Mutating a nanobody against the UPF0102 protein C812_01956

The target is UPF0102 protein C812_01956, from Paenibacillaceae: MSNLGINGQRGDRRKERGRKAEQAACEHLISQGYTILERNWRCRSGELDIIASKRDLLVIVEVRSRSQQAAAFGTPAESVNARKIKQVRDTAAVYLHRRGQSDANLRFDVIAVTFGYGDTIALEHILAAF

The starting nanobody, numbered sequentially along its chain: EVQLVESGGGLVQPGGSLRLSCAASDYISSDDTAGWYRQAPGKGREFVAAILSGGRTSYADSVKGRFTISRDNSKNTVYLQMNSLRAEDTAVYYCAAFIFSGPSDVYWGQGTQVTVSS

Modelled complex:
């Protein structure tokens, strides 16, 4: 007997948390004076969560979200594994190439969003995380 | 899907006031973010003001105390009241909408020119 309904509810909640985390990240960046250029930009190399700018600086932001329970048992929220780092760097290079901006002043940030009990949100913006 | 049209720009003397309007072609939820950005000749686009989900507002330091962002959901319109204008405020002003309820879309208007000159 499968629990498709329970699994469906779990998937929907994870998608909702991801969407809420991206919104929180975007609103934080906007409040800090960034311009949002792209969201969920995709190519064959992968996906960039948020591409933002402030003056001459281009920032690629990886958004990480977890429940507080998962954060207690996992890697620190700011941590991004080496395979993901390579994927993000490769995808960013494609983005810059397509826009003719190979000389852009580039920074890679992480915004870590932790959902606590009762849907409380903690946000940490880690500049130059990789 | 969403079209943004700015209006209210023009020529004004230093110390003067203008009110910019941004009319959206489709409903923008109070849970979405709207903002104003500007671009002076030869410079990049810079943040001016935003009204975030829940009605919180944020301003660039250079305009804080002089500019006020607001929205009228019944008219689907976002406003920027600009007081005590200075020559450095001269730019094309762009409205932006950040729609979070569906696909992650960012919408920009075509811009309206503001010129502050004596």
């Amino acid at each position: 007997m499968s629990n498709l309904g329970i699994n469906g509810q779990r998937g929907d909640r994870r998608k909702e948390r991801g969407r809420k985390a991206e919104q929180a990240a975007c609103e934080h960046l906007i409040s800090q004076g960034y311009t949002i250029l792209e969201r969920n930009w995709r190519c064959r190399s992968g996906e960039l969560d948020i591409i933002a700018s402030k003056r001459d600086l281009l920032v690629i932001v990886e958004v990480r979200s977890r429940s507080q329970q998962a954060a207690a048992f996992g890697t620190p929220a700011e941590s991004v594994n080496a395979r993901k780092i390579k994927q993000v760097r490769d995808t960013a290079a494609v983005y810059l190439h397509r826009r003719g901006q190979s000389d852009a002043n580039l920074r890679f940030d992480v915004i870590a969003v932790t959902f606590g009990y009762g849907d409380t949100i903690a946000l940490e913006h880690i500049l130059a995380a990789f | 899907e969403v079209q943004l049209v700015e209006s209210g720009g023009g020529l004004v003397q230093p110390g003067g006031s203008l009110r910019l309007s941004c009319a959206a072609s489709d409903y923008i939820s109070s849970d979405d973010t709207a903002g104003w950005y500007r671009q002076a000749p030869g410079k990049g686009r810079e943040f001016v003001a935003a009204i975030l989900s829940g009605g919180r507002t944020s301003y660039a330091d250079s305009v804080k105390g002089r500019f006020t962002i607001s929205r009228d959901n019944s008219k689907n319109t976002v406003y920027l009241q600009m007081n005590s204008l200075r020559a450095e405020d001269t730019a094309v002003y762009y409205c932006a909408a950040f729609i979070f309820s569906g696909p992650s879309d960012v919408y920009w208007g075509q811009g309206t020119q503001v010129t502050v000159s004596s």

All structures and outcomes here are unverified predictions, computed rather than measured.

Step 1. In the D105S variant, the predicted interaction with the target was strengthened. Position 105 sits in the nanobody's CDR3, and both the aspartate and the serine only grazed target R39. The neighboring binder residue V106 stopped packing against that arginine. The mutation removed a negative charge and added no new contact, so the contacts do not explain the gain. D105S became the parent, the design on which further mutations were made.

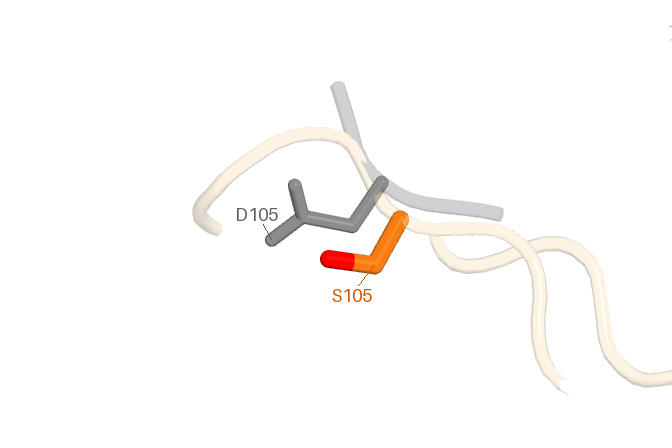
D105S, with no target residue near enough to draw; close-ups show the old side chain in gray, the new one in orange and target residues in blue. Dashes in these pictures mark polar contacts in a single prediction; the text follows the consensus of the predictions, so the two can differ.

Step 2. My guess from the model was that D31E/F98I strengthened binding. In CDR1, E31 kept the backbone hydrogen bond that D31 had made to target Q23. In CDR3, F98 had rested against target I30 and I36, whereas the smaller, branched isoleucine lay against I36 and R39. An arginine has a stretch of hydrocarbon below its charged tip, which can make a good partner for an aliphatic side chain.

Elsewhere, binder S104 settled against target N40 and V106 returned to R39. Binder Y37 lost its hydrogen bond to the backbone of target Y34, and binder F100 came away from target E27. This step alone could not divide the credit between the mutations, and both were carried forward.

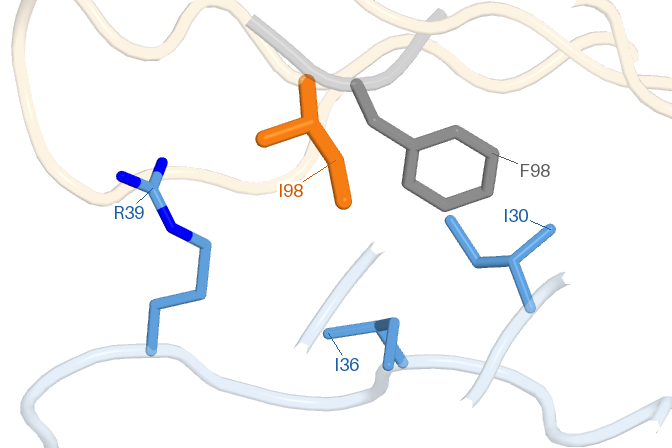
F98I with target residues I30, I36 and R39.

Step 3. Variant E31F/S53R showed a large loss in predicted affinity. In the parent, binder E31 had bonded through its backbone to target Q23, while S53 in CDR2 had used both backbone and side chain to hydrogen-bond to target E27. The variant could not be placed reliably on the target, so there were no new contacts to read. An arginine might seem a natural partner for a glutamate, but it is far longer than serine and may not have fitted so close to the target's helix. The bulky phenylalanine could equally have been responsible. The parent stayed as it was.

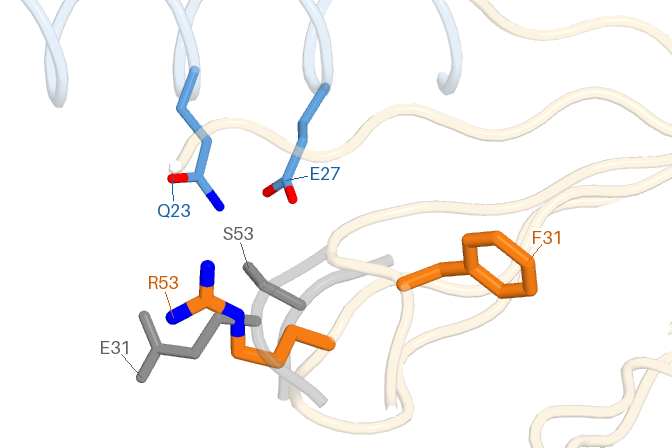
E31F/S53R laid onto the parent's pose, with target residues Q23 and E27.

Step 4. The modeled complex suggested that S58L/V106A greatly loosened binding relative to the parent. Binder S58, in CDR2, had sat against target S31 and hydrogen-bonded to its backbone, and binder V106 had covered target I36 and R39. No trustworthy pose emerged for the variant. Leucine has no hydroxyl to make the serine's bond, and alanine offers less nonpolar surface than valine, so either change could have undermined the interface. Neither was kept.

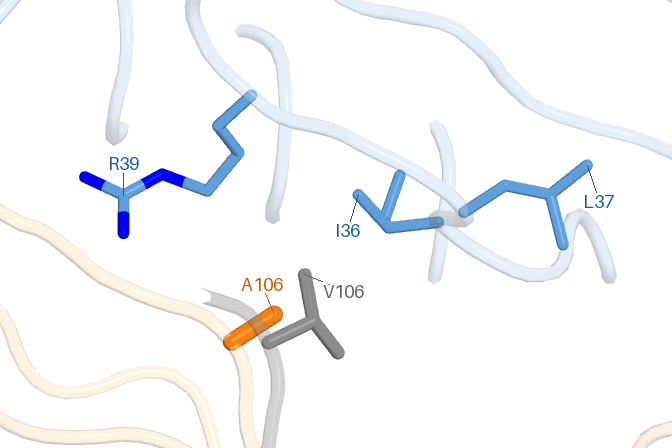
V106A laid onto the parent's pose, with target residues I36, L37 and R39.

Step 5. When I98F was introduced into the parent, predicted binding declined. The restored phenylalanine went back to target I30 and I36 and gave up the contact with R39, while binder S104 no longer packed against target N40. Because this reversed just one mutation from step 2, it showed that the model preferred isoleucine at 98 in this background. A compact, branched side chain probably let CDR3 sit better along the target's strand than a flat ring did. I98 stayed.

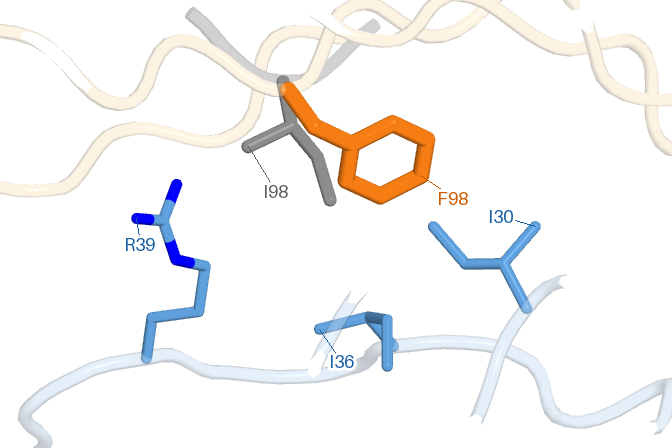
I98F with target residues I30, I36 and R39.

Step 6. T33A was worth a look, because it improved computed binding. This CDR1 threonine had hydrogen-bonded to target E27 in the starting design, but in the parent it only brushed E27 and I30, and the alanine did the same. The differences appeared elsewhere. Binder Y37 recovered its bond to the backbone of target Y34, and binder F100 regained target E27, although F100 left R39 and binder S104 lost its packing on target N40. Trimming a side chain that was doing little may have let the nanobody settle differently against the helix. T33A joined the parent.

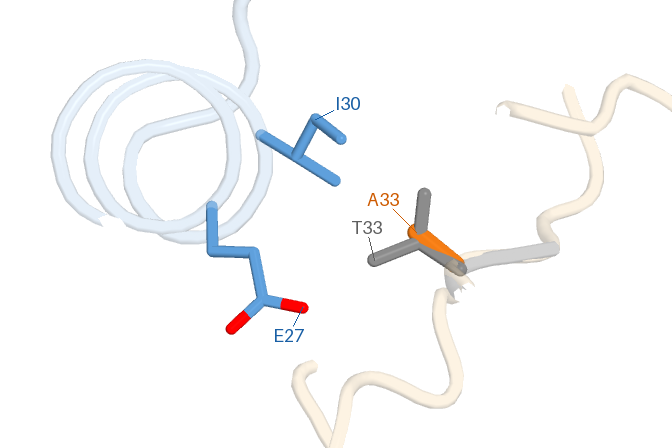
T33A with target residues E27 and I30.

Step 7. In the S53D/F100Y variant, the modeled interaction was weakened. Binder D53 kept the backbone bond to target E27 and picked up a hydrogen bond to Q23. However, the serine's side-chain bond to E27 was gone, and a negative charge now sat close to that glutamate. In CDR3, Y100 still lay against target Q23 and C26 but no longer against E27. Repulsion between the carboxylates is a plausible cause, though the tyrosine's added hydroxyl may also have been a poor fit. The pair was dropped.

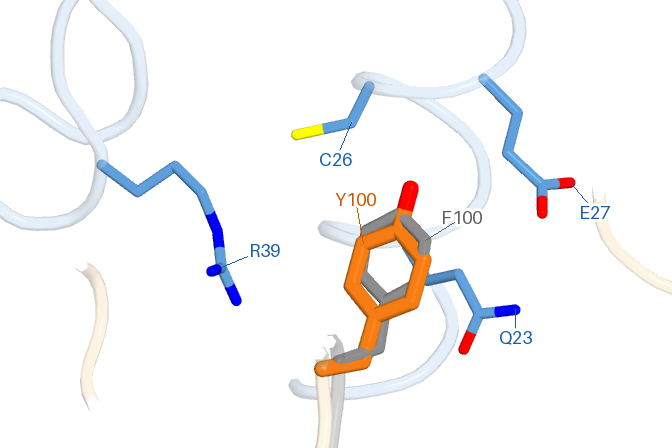
F100Y with target residues Q23, C26, E27 and R39.

Step 8. My reading of the prediction was that P103D left binding essentially unchanged. The CDR3 proline had made only glancing contact with target R39, and the aspartate formed a backbone hydrogen bond to it. Despite the opposite charges, no salt bridge appeared. A hydrogen bond at the rim of an interface competes with water, and removing a proline can loosen a loop, either of which could explain why the new bond brought no clear benefit. The parent kept P103.

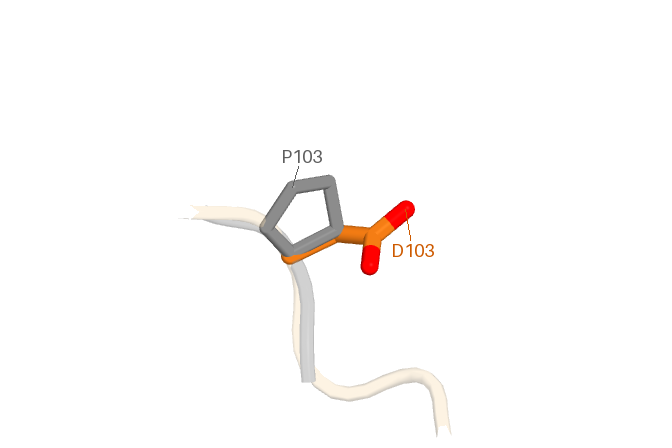
P103D, with no target residue near enough to draw.

Step 9. Variant S53H/I98S suffered a large drop in computed affinity. Binder S53 had been hydrogen-bonded to target E27, and binder I98 had been tucked against target I36 and R39. The model found no convincing arrangement for the new complex. Histidine put a ring where a small hydroxyl had served, while serine took away most of the hydrophobic surface at 98. Both changes were plausible liabilities, their effects could not be separated, and both were discarded.

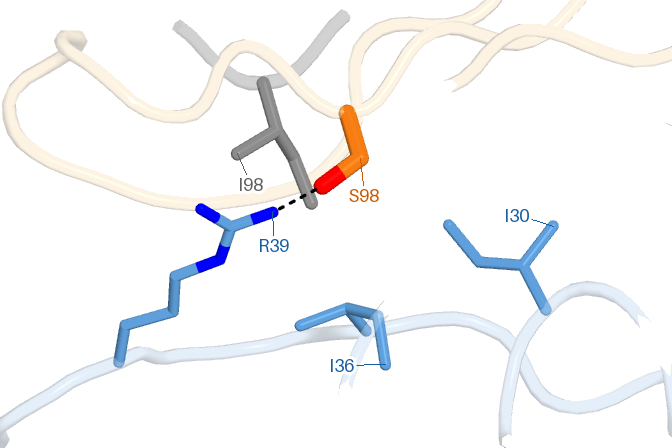
I98S with target residues I30, I36 and R39.

Step 10. The modeled complex indicated that E31D/S104T loosened binding. Binder D31 made the same backbone bond to target Q23 as the glutamate had. The visible difference was in CDR3, where S104 had packed against target R39 and hydrogen-bonded to N40, and T104 replaced those contacts with a backbone bond to R39. Threonine's extra methyl group may have shifted the loop away from N40, but a cost from shortening residue 31 could not be excluded. The parent was retained.

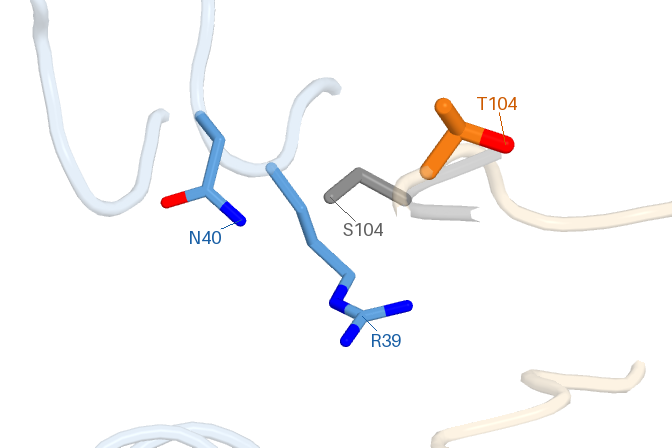
S104T with target residues R39 and N40.

Step 11. When I99Y/P103D was introduced, predicted binding held about steady. In CDR3, Y99 skimmed target R39 just as the isoleucine had, and D103 again bonded to R39 through its backbone. Binder S104 traded its hydrogen bond to target N40 for one to the backbone of R39. Since P103D alone had been neutral, the tyrosine appeared to matter little, as might be expected for a side chain with so little target contact. Neither mutation was adopted.

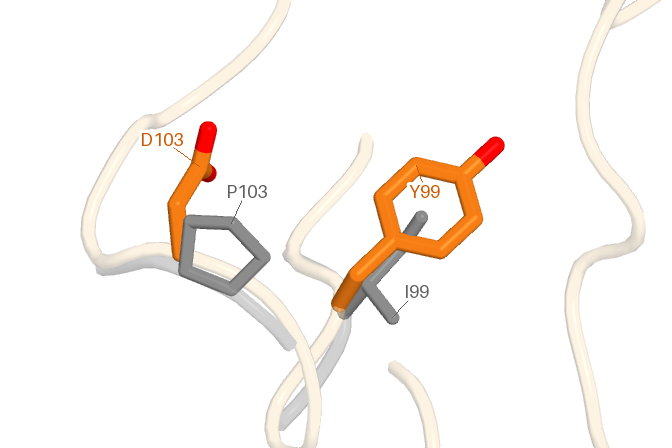
I99Y/P103D, with no target residue near enough to draw.

Step 12. S58N deserved a look, because it impaired predicted binding. Like the serine, binder N58 rested against target S31 and hydrogen-bonded to its backbone, so the contacts alone did not account for the loss. The larger amide may have made that bond with poorer geometry, or paid more to shed its water. S58 remained in the parent.

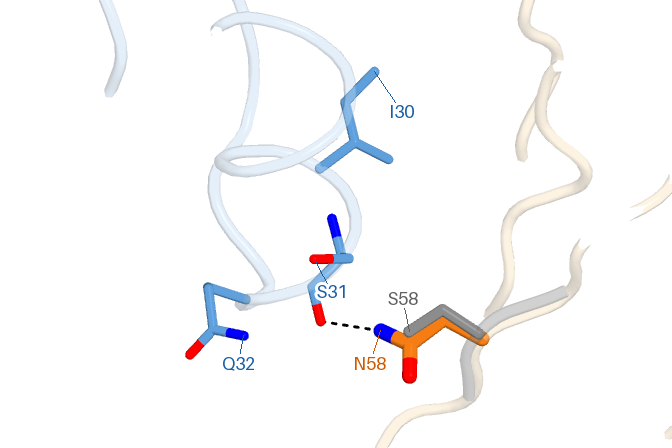
S58N with target residues I30, S31 and Q32.

Step 13. In the R56N variant, the predicted interaction was greatly weakened. R56, in CDR2, had formed a salt bridge with target E27, whereas the shorter, neutral asparagine made no lasting contact with the target. With only one residue changed, this was direct support for the arginine's importance. Its length and positive charge were probably what allowed it to reach and pair with the glutamate. The parent kept R56.

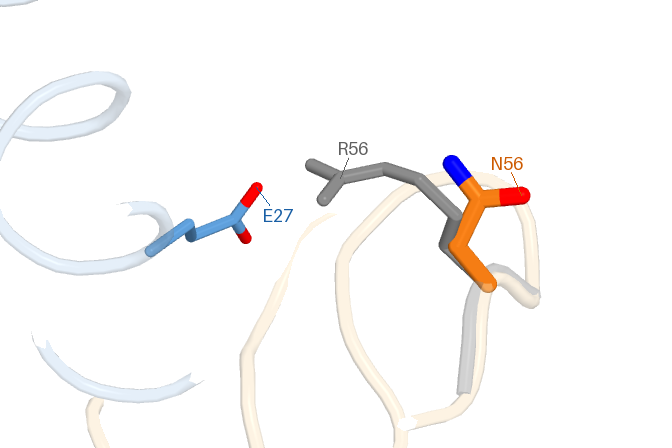
R56N with target residue E27.

Step 14. My guess from the model was that L52F/F100A severely weakened binding. Binder L52, in CDR2, had packed against target E27 and I30, and the ring of binder F100 had spanned Q23, C26 and E27 on the same helix. The variant's position on the target was too uncertain to interpret. A phenylalanine at 52 may have crowded the helix, and an alanine at 100 would have left much of it uncovered. Either could have caused the loss, and neither was carried forward.

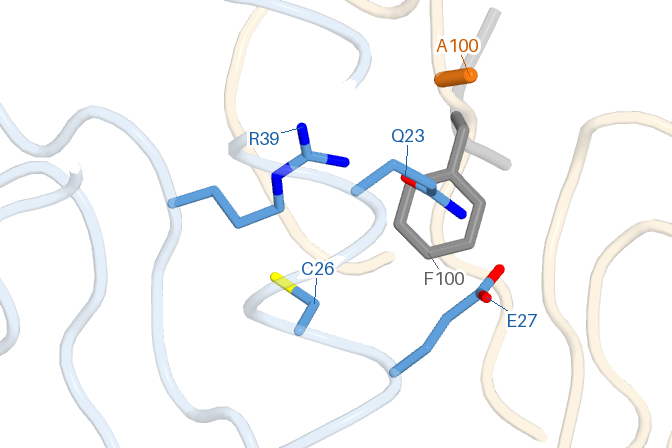
F100A with target residues Q23, C26, E27 and R39.

Step 15. Variant A50G/S53T showed a loss in predicted affinity. In CDR2, A50 had lightly touched target I30, and the glycine had no consistent contact. Binder T53 preserved the serine's bonds to target E27 and added a hydrogen bond to Q23, yet the design still fared worse. Glycine may have left a small gap or made CDR2 more flexible, or the branched threonine may have fitted less comfortably than its contacts implied. The parent was unchanged.

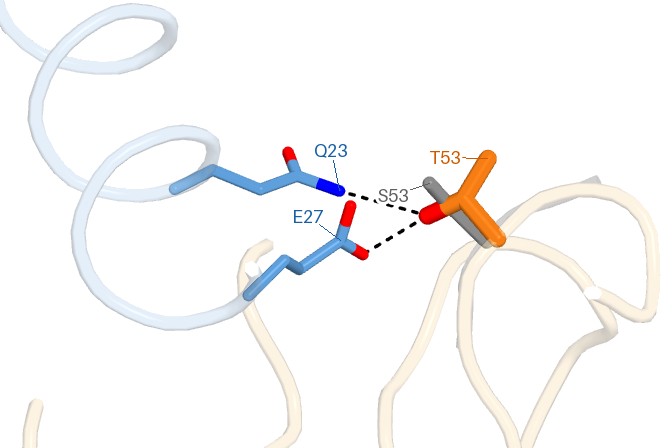
S53T with target residues Q23 and E27.

The best design overall was the parent established in step 6, carrying D31E/T33A/F98I/D105S. It was predicted to bind far better than the starting nanobody, with a confidently modeled interface.

Its sequence: EVQLVESGGGLVQPGGSLRLSCAASDYISSEDAAGWYRQAPGKGREFVAAILSGGRTSYADSVKGRFTISRDNSKNTVYLQMNSLRAEDTAVYYCAAIIFSGPSSVYWGQGTQVTVSS

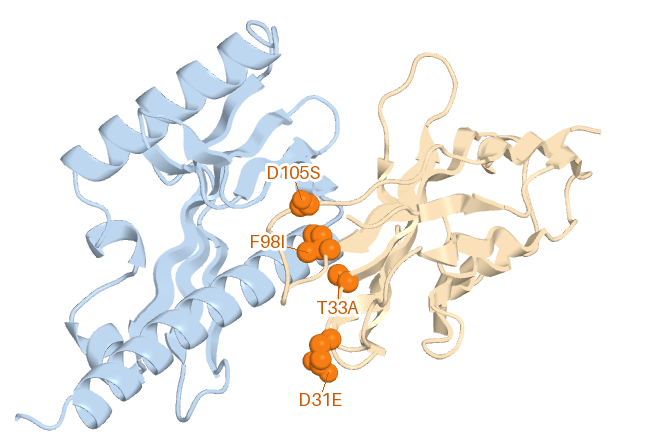
The final complex, with the target in pale blue, the nanobody in pale orange and the side chains that differ from the start as orange spheres.

On the target's helix, the predictions favor a binder that surrounds E27. That means a long, positive arginine at binder position 56, a small hydroxyl at 53, and hydrophobic cover from L52 and F100. R56 had the clearest support, since the other three were changed only in pairs. Serine was preferred to asparagine at 58, where it met the backbone of target S31, and alanine to threonine at binder position 33.

Along the target's strand, the predictions favor branched aliphatic side chains, with I98 and V106 against I36 and R39, and S104 reaching N40. Serine did better than aspartate at 105, while 99 and 103 tolerated the changes tried. Framework residues completed the modeled interface but were never varied: Y37 and W108 lay against target T35, Y37 bonded to the backbone of target Y34, and F47 rested on target G33.

The predictions argue against losing the salt bridge to E27 or placing a ring at 98. More tentatively, they disfavor bulk or negative charge at 53 and shrinking the hydrophobic side chains at 98, 100 and 106. Variants that gained a hydrogen bond at 53, 103 or 104 were no better in the model, so an extra bond alone was a poor reason to keep a mutation.